# Mutating a minibinder against a TfoX/Sxy family protein

The target is a TfoX/Sxy family protein from Actinomycetes, possibly a single domain of it. The binding site spans several β-strands, a neighboring helix and the surrounding loops.

Target sequence: MFGGRSFLVNEKMVASARQAGNLLVRVDAARHKELVRRPGAGAAQMGAGCTMGAGWIEVARGAIDDDESLSAWVAVAMEFNRAATGHRP

Starting minibinder, 71 residues: RPPVRVESNRPPSEYLLRRVDAVLILLLAAERPGEDPLERVRVFDNGVELPLTVRDGVYRVGDDSFRIVPQ

Predicted complex (target, then binder):
Amino acid sequence: MFGGRSFLVNEKMVASARQAGNLLVRVDAARHKELVRRPGAGAAQMGAGCTMGAGWIEVARGAIDDDESLSAWVAVAMEFNRAATGHRP
Amino acid sequence: RPPVRVESNRPPSEYLLRRVDAVLILLLAAERPGEDPLERVRVFDNGVELPLTVRDGVYRVGDDSFRIVPQ
């Protein structure tokens, strides 16, 4: 349990807003290495030093203080969610 | 596109809760026309589902309520 608020779209988690202000997002695992290089991004942890694996990215709150950066990360997560759940237009 | 303005029952000093509301608002705004976003978006707080409802333009989730203000 990560402490915070999780958002599901079409029964699949898109993002989790943690109490400390960091954002956990679920993205295409094929894009993981690219996306973790973005400012404030890193591999998401399960605690005790274990990672959640490819496609799970934690974004530091300082990198999403502005609405544009937050919106971009949510859009990337929603792009994967739509493709994975078959709701792509 | 300009940011969506929000009126909330939370004081402005609750920064972390405001970021949580912003994610939800972005998800609600991103849903396709003709689809009910309340049927597709579910919110969980520490693993416990919070009902998400809307009435007269006011969204309610847990103890939070907010209105998305037209610009």

All structures and outcomes here were computed, and none was checked by experiment.

At the start, the binder's first helix lay against target F7, L70, S71, V74 and M78, while its first strand and flanking loops made backbone hydrogen bonds with target G4, S6, L8 and N10. Each round mutated the incumbent, the best design up to that point, and was compared with it.

## Round 1: D64Y

Predicted affinity was essentially unchanged, so the starting design stayed. Binder D64, in the fourth strand, had formed a salt bridge with target R5, whereas tyrosine found no steady partner. The bridge may have been dispensable, or new packing by binder L16 and L17 may have offset its loss.

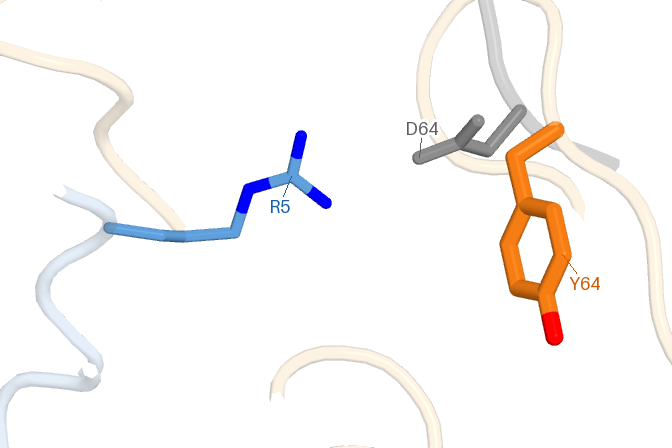
D64Y near target R5, with the old side chain in gray, the new one in orange and the target in blue. Throughout, dashed lines are the polar contacts of just the one model drawn; the text counts only contacts that most of the models share.

## Round 2: L16F

This mutation made no appreciable difference to predicted binding and was dropped. Binder L16, in the first helix, had only grazed target G21, and the larger aromatic ring made no lasting contact.

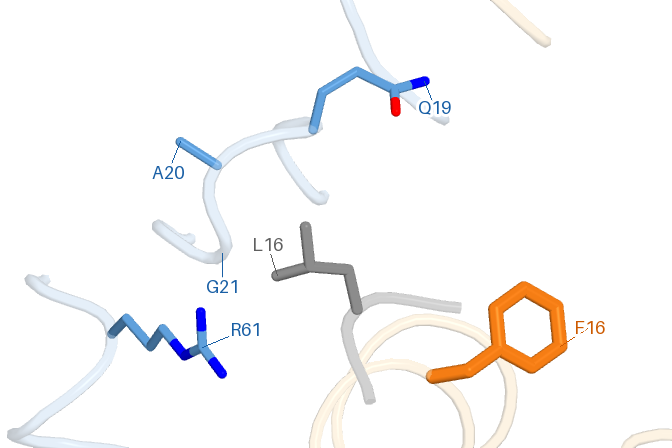
L16F with target Q19, A20, G21 and R61.

## Round 3: L27E and L50D

The double mutant was a better predicted binder and became the incumbent. In the first helix, binder L27 had packed against target F7 and M78, while glutamate formed a salt bridge with target R82 instead. Loop residue L50 had brushed target R5, and aspartate there had no steady contact.

An acid suits the arginine beside this hydrophobic patch, but neither mutation was tested alone. Binder L16 and L17 also gained the same packing seen in round 1.

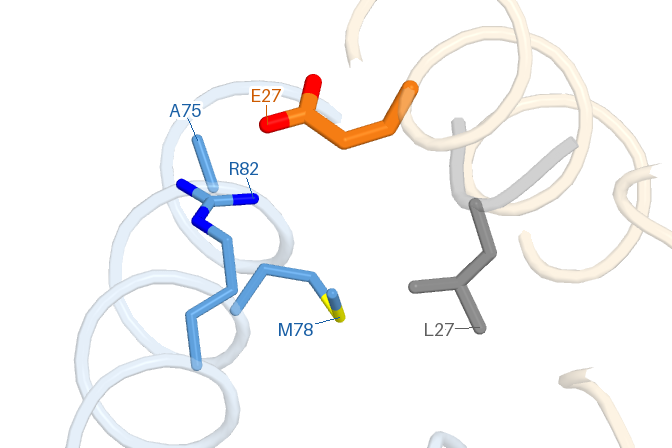
L27E with target A75, M78 and R82, the old binder overlaid on the new pose.

## Round 4: R18P and R42E

Predicted affinity fell sharply, and the pair was rejected. The binder could no longer be placed with confidence. Binder R18 had sat near the like charge of target R5, but replacing it with proline probably disturbed the first helix. Binder R42, in the first strand, had shared a backbone hydrogen bond with target L8 and a salt bridge with target E11, which glutamate would be expected to repel. Either mutation could have been responsible.

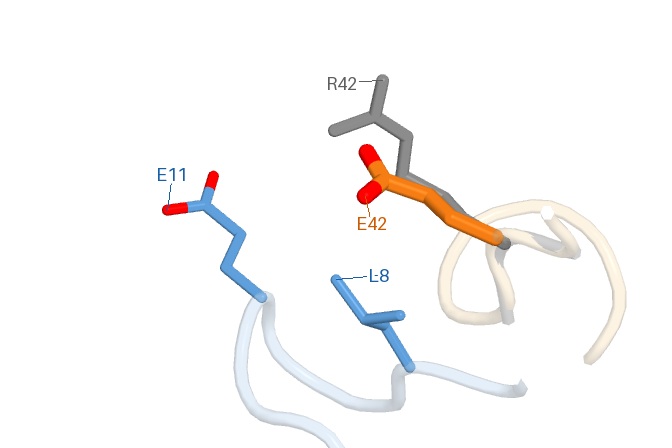
R42E with target L8 and E11.

## Round 5: V4T

V4T was predicted to weaken binding and was not kept. Binder V4, in the N-terminal loop, had lightly touched target D67 and S71, and threonine held no steady contact. Elsewhere, binder L24 traded target V74 for V9, while binder E27 and E31 gained packing. These contacts do not clearly explain the decline.

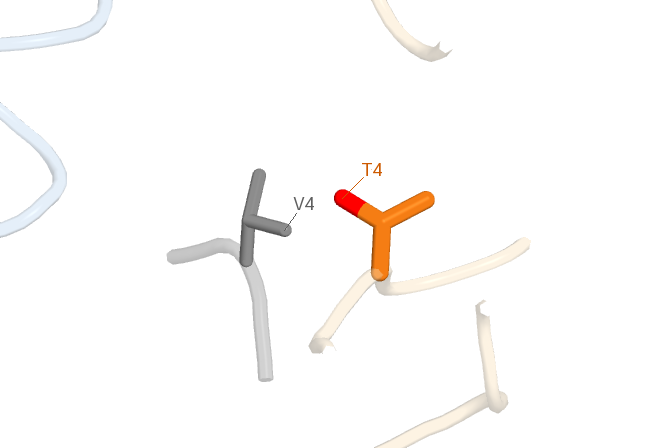
V4T, with the old binder overlaid on the new pose and no target residue close enough to draw.

## Round 6: L17A

Predicted affinity increased, and L17A was carried forward. Leucine at this position in the first helix had packed on target A17, whereas alanine packed on target R5. Binder L24 gained target V9, although binder D21 lost a salt bridge to target R5 and binder V20 and V43 each lost some packing. The smaller side chain may have let the helix settle more comfortably against the target's strands.

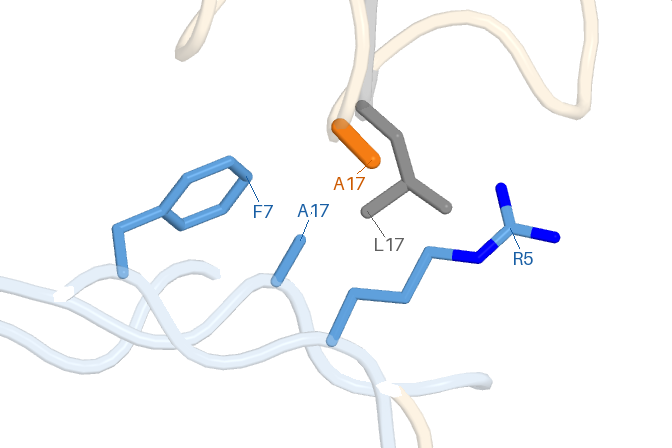
L17A with target R5, F7 and A17.

## Round 7: D21L

D21L was predicted to improve binding and joined the incumbent. Both aspartate and leucine packed against target F7 from the first helix. The likely advantage was chemical: leucine can cover an aromatic ring without the cost of partly burying a charge. Binder L16 also reached target N22, binder V43 regained target R5, and binder R18 no longer sat near that arginine.

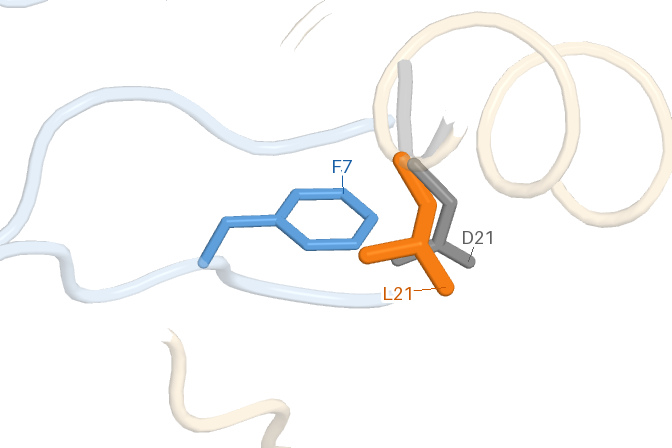
D21L beside target F7.

## Round 8: S13T, L21V, F44T and N46L

Together these gave a poorer predicted binder, and the incumbent stood. The pose shifted. Binder S13, a loop residue, had packed on target Q19, while threonine packed on target G4, A17 and R18 and hydrogen-bonded to the backbone of R18 and Q19. Binder V21 kept the contact with target F7.

However, F44T lost both the backbone bond to target S6 and the packing on L8, and N46L lost the bonds to target G4. Binder L24 and L28 also left target V9. Disrupted strand pairing plausibly outweighed the new contacts, though no single mutation can be blamed.

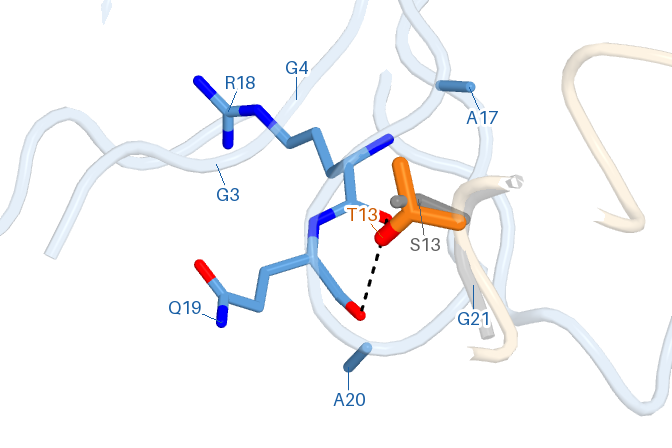
S13T with target G4, A17, R18 and Q19 among the surrounding residues.

## Round 9: N46D

The variant was about as good a predicted binder as the incumbent, which stayed. Binder N46, just past the first strand, had bonded to the backbone of target G4 through both its side chain and its main chain. Aspartate kept only the main-chain bond, suggesting that the side-chain bond added little.

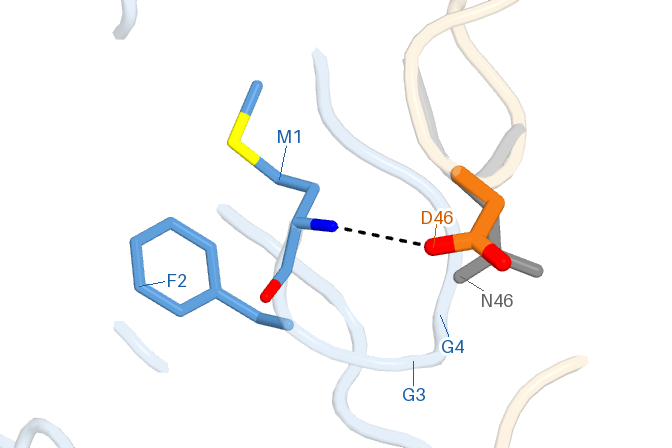
N46D with target M1, F2, G3 and G4.

## Round 10: L24K and L28E

These mutations were predicted to impair binding and were discarded. In the first helix, binder L24 had packed on target F7, V9, V14, V74 and M78, and binder L28 on target V9.

In the shifted pose, K24 formed a salt bridge with target D67, hydrogen-bonded to S71 and packed on L70, S71 and V74. Binder E28 packed on target A75 and M78 and paired with R82. Both charges found partners, but apparently could not make up for leaving the hydrophobic face of the target's strands. Binder L16 lost several contacts too.

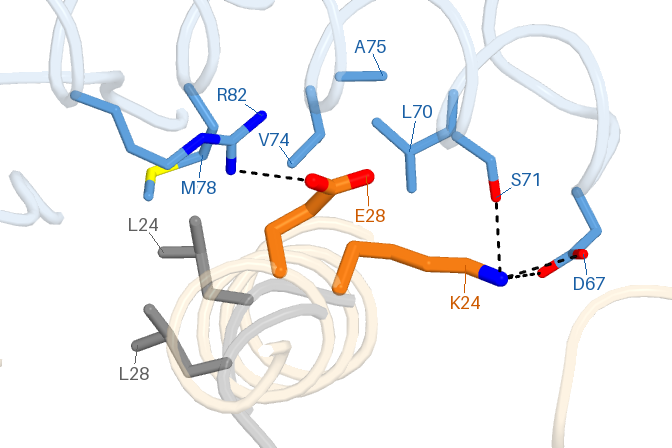
L24K and L28E with target D67, L70, S71, V74, A75, M78 and R82.

## Round 11: E14R, L24I, N46D and D50L

This combination was predicted to strengthen binding, and all four mutations were carried forward. Binder position 14, in the first helix, had no steady contact before or after. Binder I24 kept target F7, V9 and M78 but gave up V14 and V74, and binder D46 kept the backbone bond to target G4. Binder D50, which by then had a salt bridge with target R5, reverted to leucine and packed against that arginine instead.

Binder L28 also gained target M78, and binder V61 gained target R5. Better nonpolar packing is a reasonable explanation, since arginine offers an aliphatic stem as well as a charge. Only N46D had been tested alone, with no clear effect, so the credit cannot be assigned.

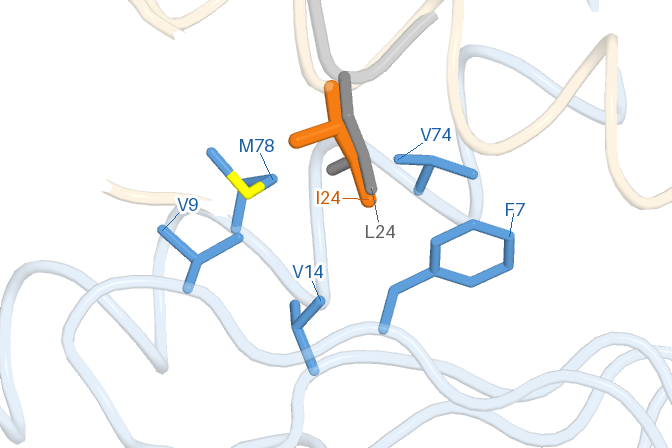
L24I with target F7, V9, V14, V74 and M78.

## Round 12: L16M and L50I

Predicted affinity held level, and neither mutation was adopted. Binder L16 had packed on target A17, G21, L23, I64 and L70. Methionine exchanged L23 and L70 for target R61, while isoleucine at binder position 50 still packed on target R5. Binder I24 lost target V9, but the conservative swaps appeared to be tolerated.

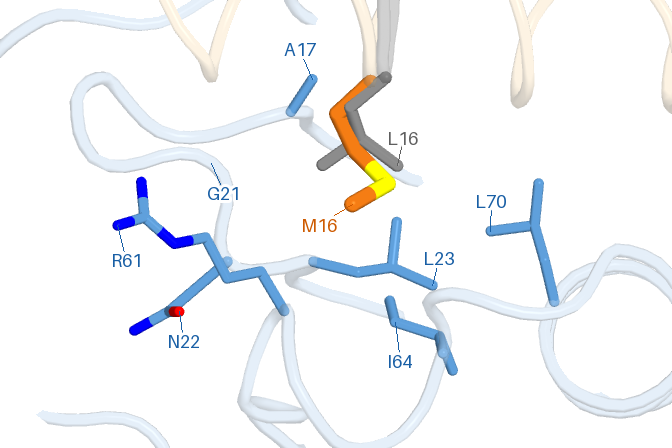
L16M with target A17, G21, L23, R61, I64 and L70 among its neighbors.

## Round 13: A17V, E27K, L28K and E31D

Predicted affinity decreased, leaving the incumbent in place. All four positions lay in the first helix. Binder V17 kept target R5 and added F7. Binder K27 retained target M78 but lost A75 and the salt bridge to R82, and K28 only skimmed target V9 and M78, where leucine had packed. The shorter D31 hardly reached target R82, with which E31 had formed a salt bridge.

Losing both bridges along with hydrophobic packing probably loosened this end of the helix, although the individual effects were not separated.

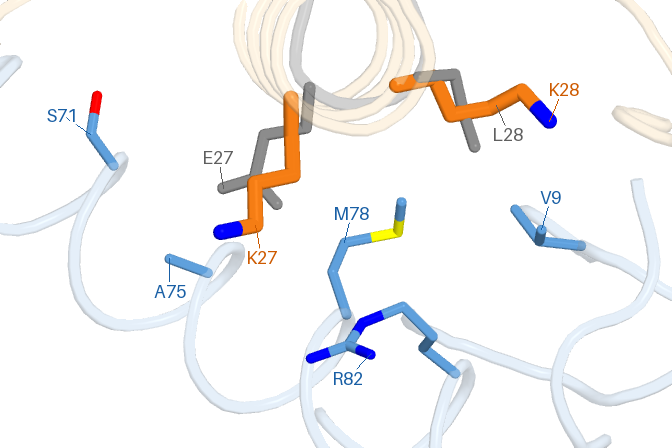
E27K and L28K with target V9, S71, A75, M78 and R82.

## Round 14: S13A

S13A neither strengthened nor weakened predicted binding to any clear degree and was set aside. Serine in this binder loop had lightly touched target R18 and Q19, and alanine packed on Q19. The hydroxyl seemed to contribute little.

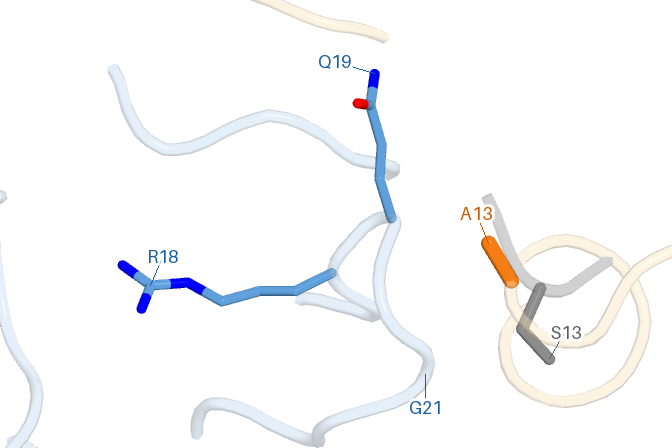
S13A with target R18, Q19 and G21.

## Round 15: E27K and G47N

The pair left predicted affinity about where it was, so the incumbent remained. Binder K27 lost the salt bridge to target R82 but kept the packing on A75 and M78. Binder N47 just reached target M1 from a loop where glycine had made no steady contact.

The bridge from position 27 therefore looked dispensable here, perhaps because binder E31 was still available to target R82. That also cautions against crediting it for round 3 or blaming E27K alone for round 13.

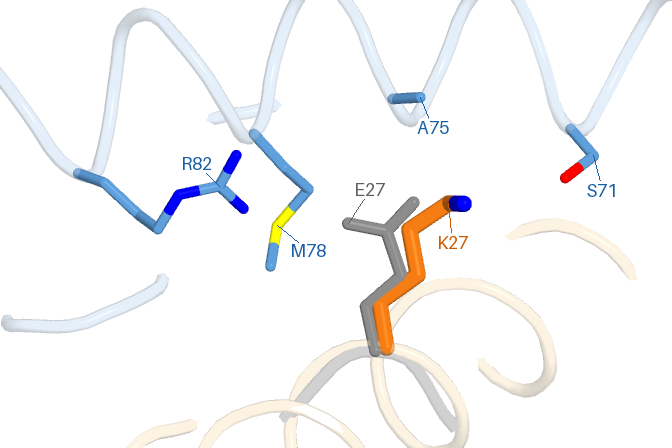
E27K with target S71, A75, M78 and R82.

## Round 16: R19Q, V20N, F44W and D45P

This was a far poorer predicted binder and was rejected. No reliable pose emerged, so only the former contacts can be described. In the helix, binder R19 had hydrogen-bonded to the backbone of target I64, D65 and D66, formed a salt bridge with D67 and packed on L70, while binder V20 had packed on target F7. In the strand, binder F44 had paired with target S6 and packed on L8, and binder D45 had formed a salt bridge with target R5.

The mutations removed two charges, made a hydrophobic contact polar, enlarged an aromatic and put proline into the pairing strand. Helix and strand may well have been compromised together.

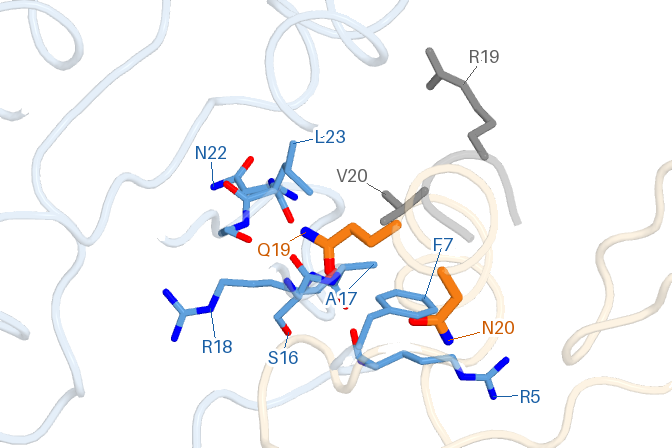
R19Q and V20N overlaid on the earlier design's pose, with target residues including R5, F7, A17 and L23.

## Round 17: Y15F and V41I

Predicted binding scarcely moved, and neither mutation was kept. Binder position 15, in the first helix, had no steady contact with either ring. In the first strand, binder I41 touched target L8 and V9 as lightly as valine had.

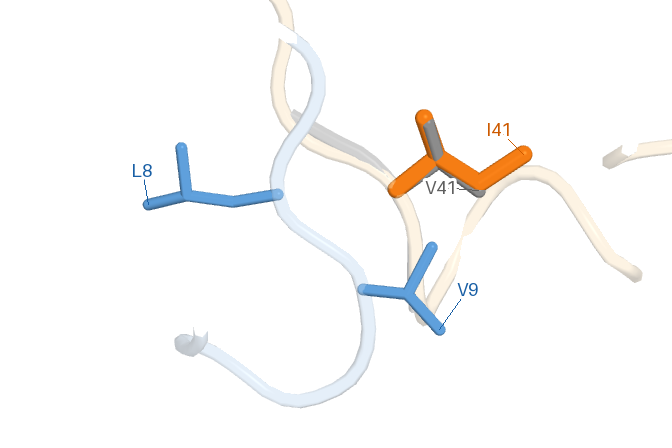
V41I with target L8 and V9.

## Round 18: V23P

V23P lowered predicted affinity and was discarded. Binder V23 had packed on target S71 and V74, whereas proline kept only V74, and neighboring binder I24 lost target V9. Proline cannot donate a backbone hydrogen bond, so it probably distorted the first helix.

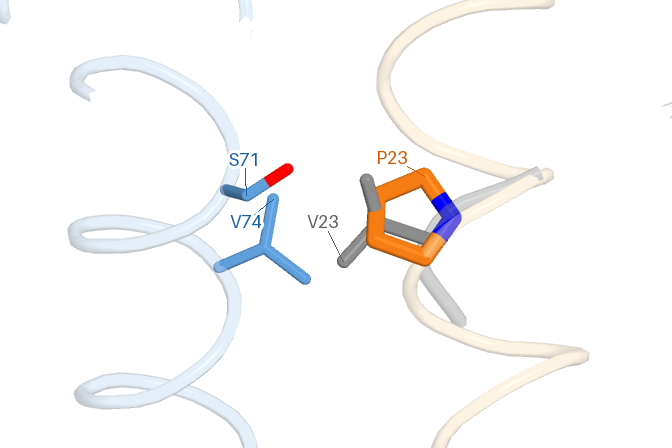
V23P with target S71 and V74.

## The resulting design

The best design overall came from round 11. It was a far better predicted binder than the start, with a confidently modelled interface. It carried E14R, L17A, D21L, L24I, L27E and N46D, with position 50 back at leucine.

Final sequence: RPPVRVESNRPPSRYLARRVLAVIILELAAERPGEDPLERVRVFDDGVELPLTVRDGVYRVGDDSFRIVPQ

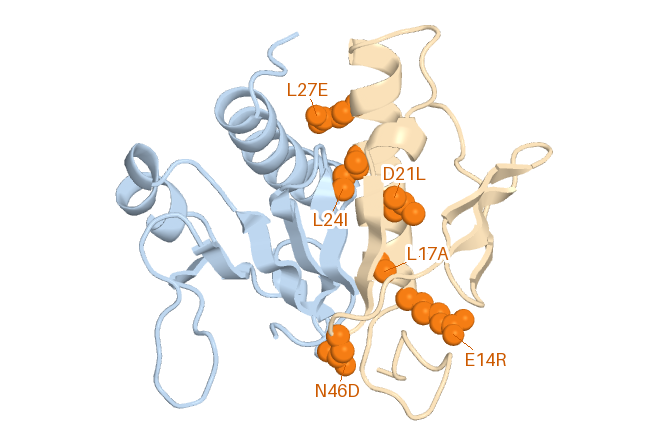
The whole final complex, with the target in pale blue, the binder in pale orange and side chains that differ from the start as orange spheres.

## What this target wants from a binder

The predictions favor an unbroken helix with aliphatic side chains at binder positions 20, 21, 23, 24 and 28, covering target F7, V9, V74 and M78. Leucine or methionine suits position 16, near target I64. The best-isolated gains came from a small residue at 17 and leucine in place of aspartate at 21.

They also favor an intact strand and flanking loops at binder positions 40–46, paired with target G4, S6, L8 and N10, with F44 against target L8. Target R5 is met by binder D45 and by nonpolar residues at 17, 43, 50 and 61.

Charges fit best around the edges: binder R19 at target D67, binder R42 at target E11, and binder E31 and the more replaceable E27 at target R82. The support for these pairs comes from grouped mutations and is less direct.

The modelled outcomes argue against proline in the helix or pairing strand, charges at 24 and 28, threonine at 4, and trading strand pairing or hydrophobic cover for extra polar contacts.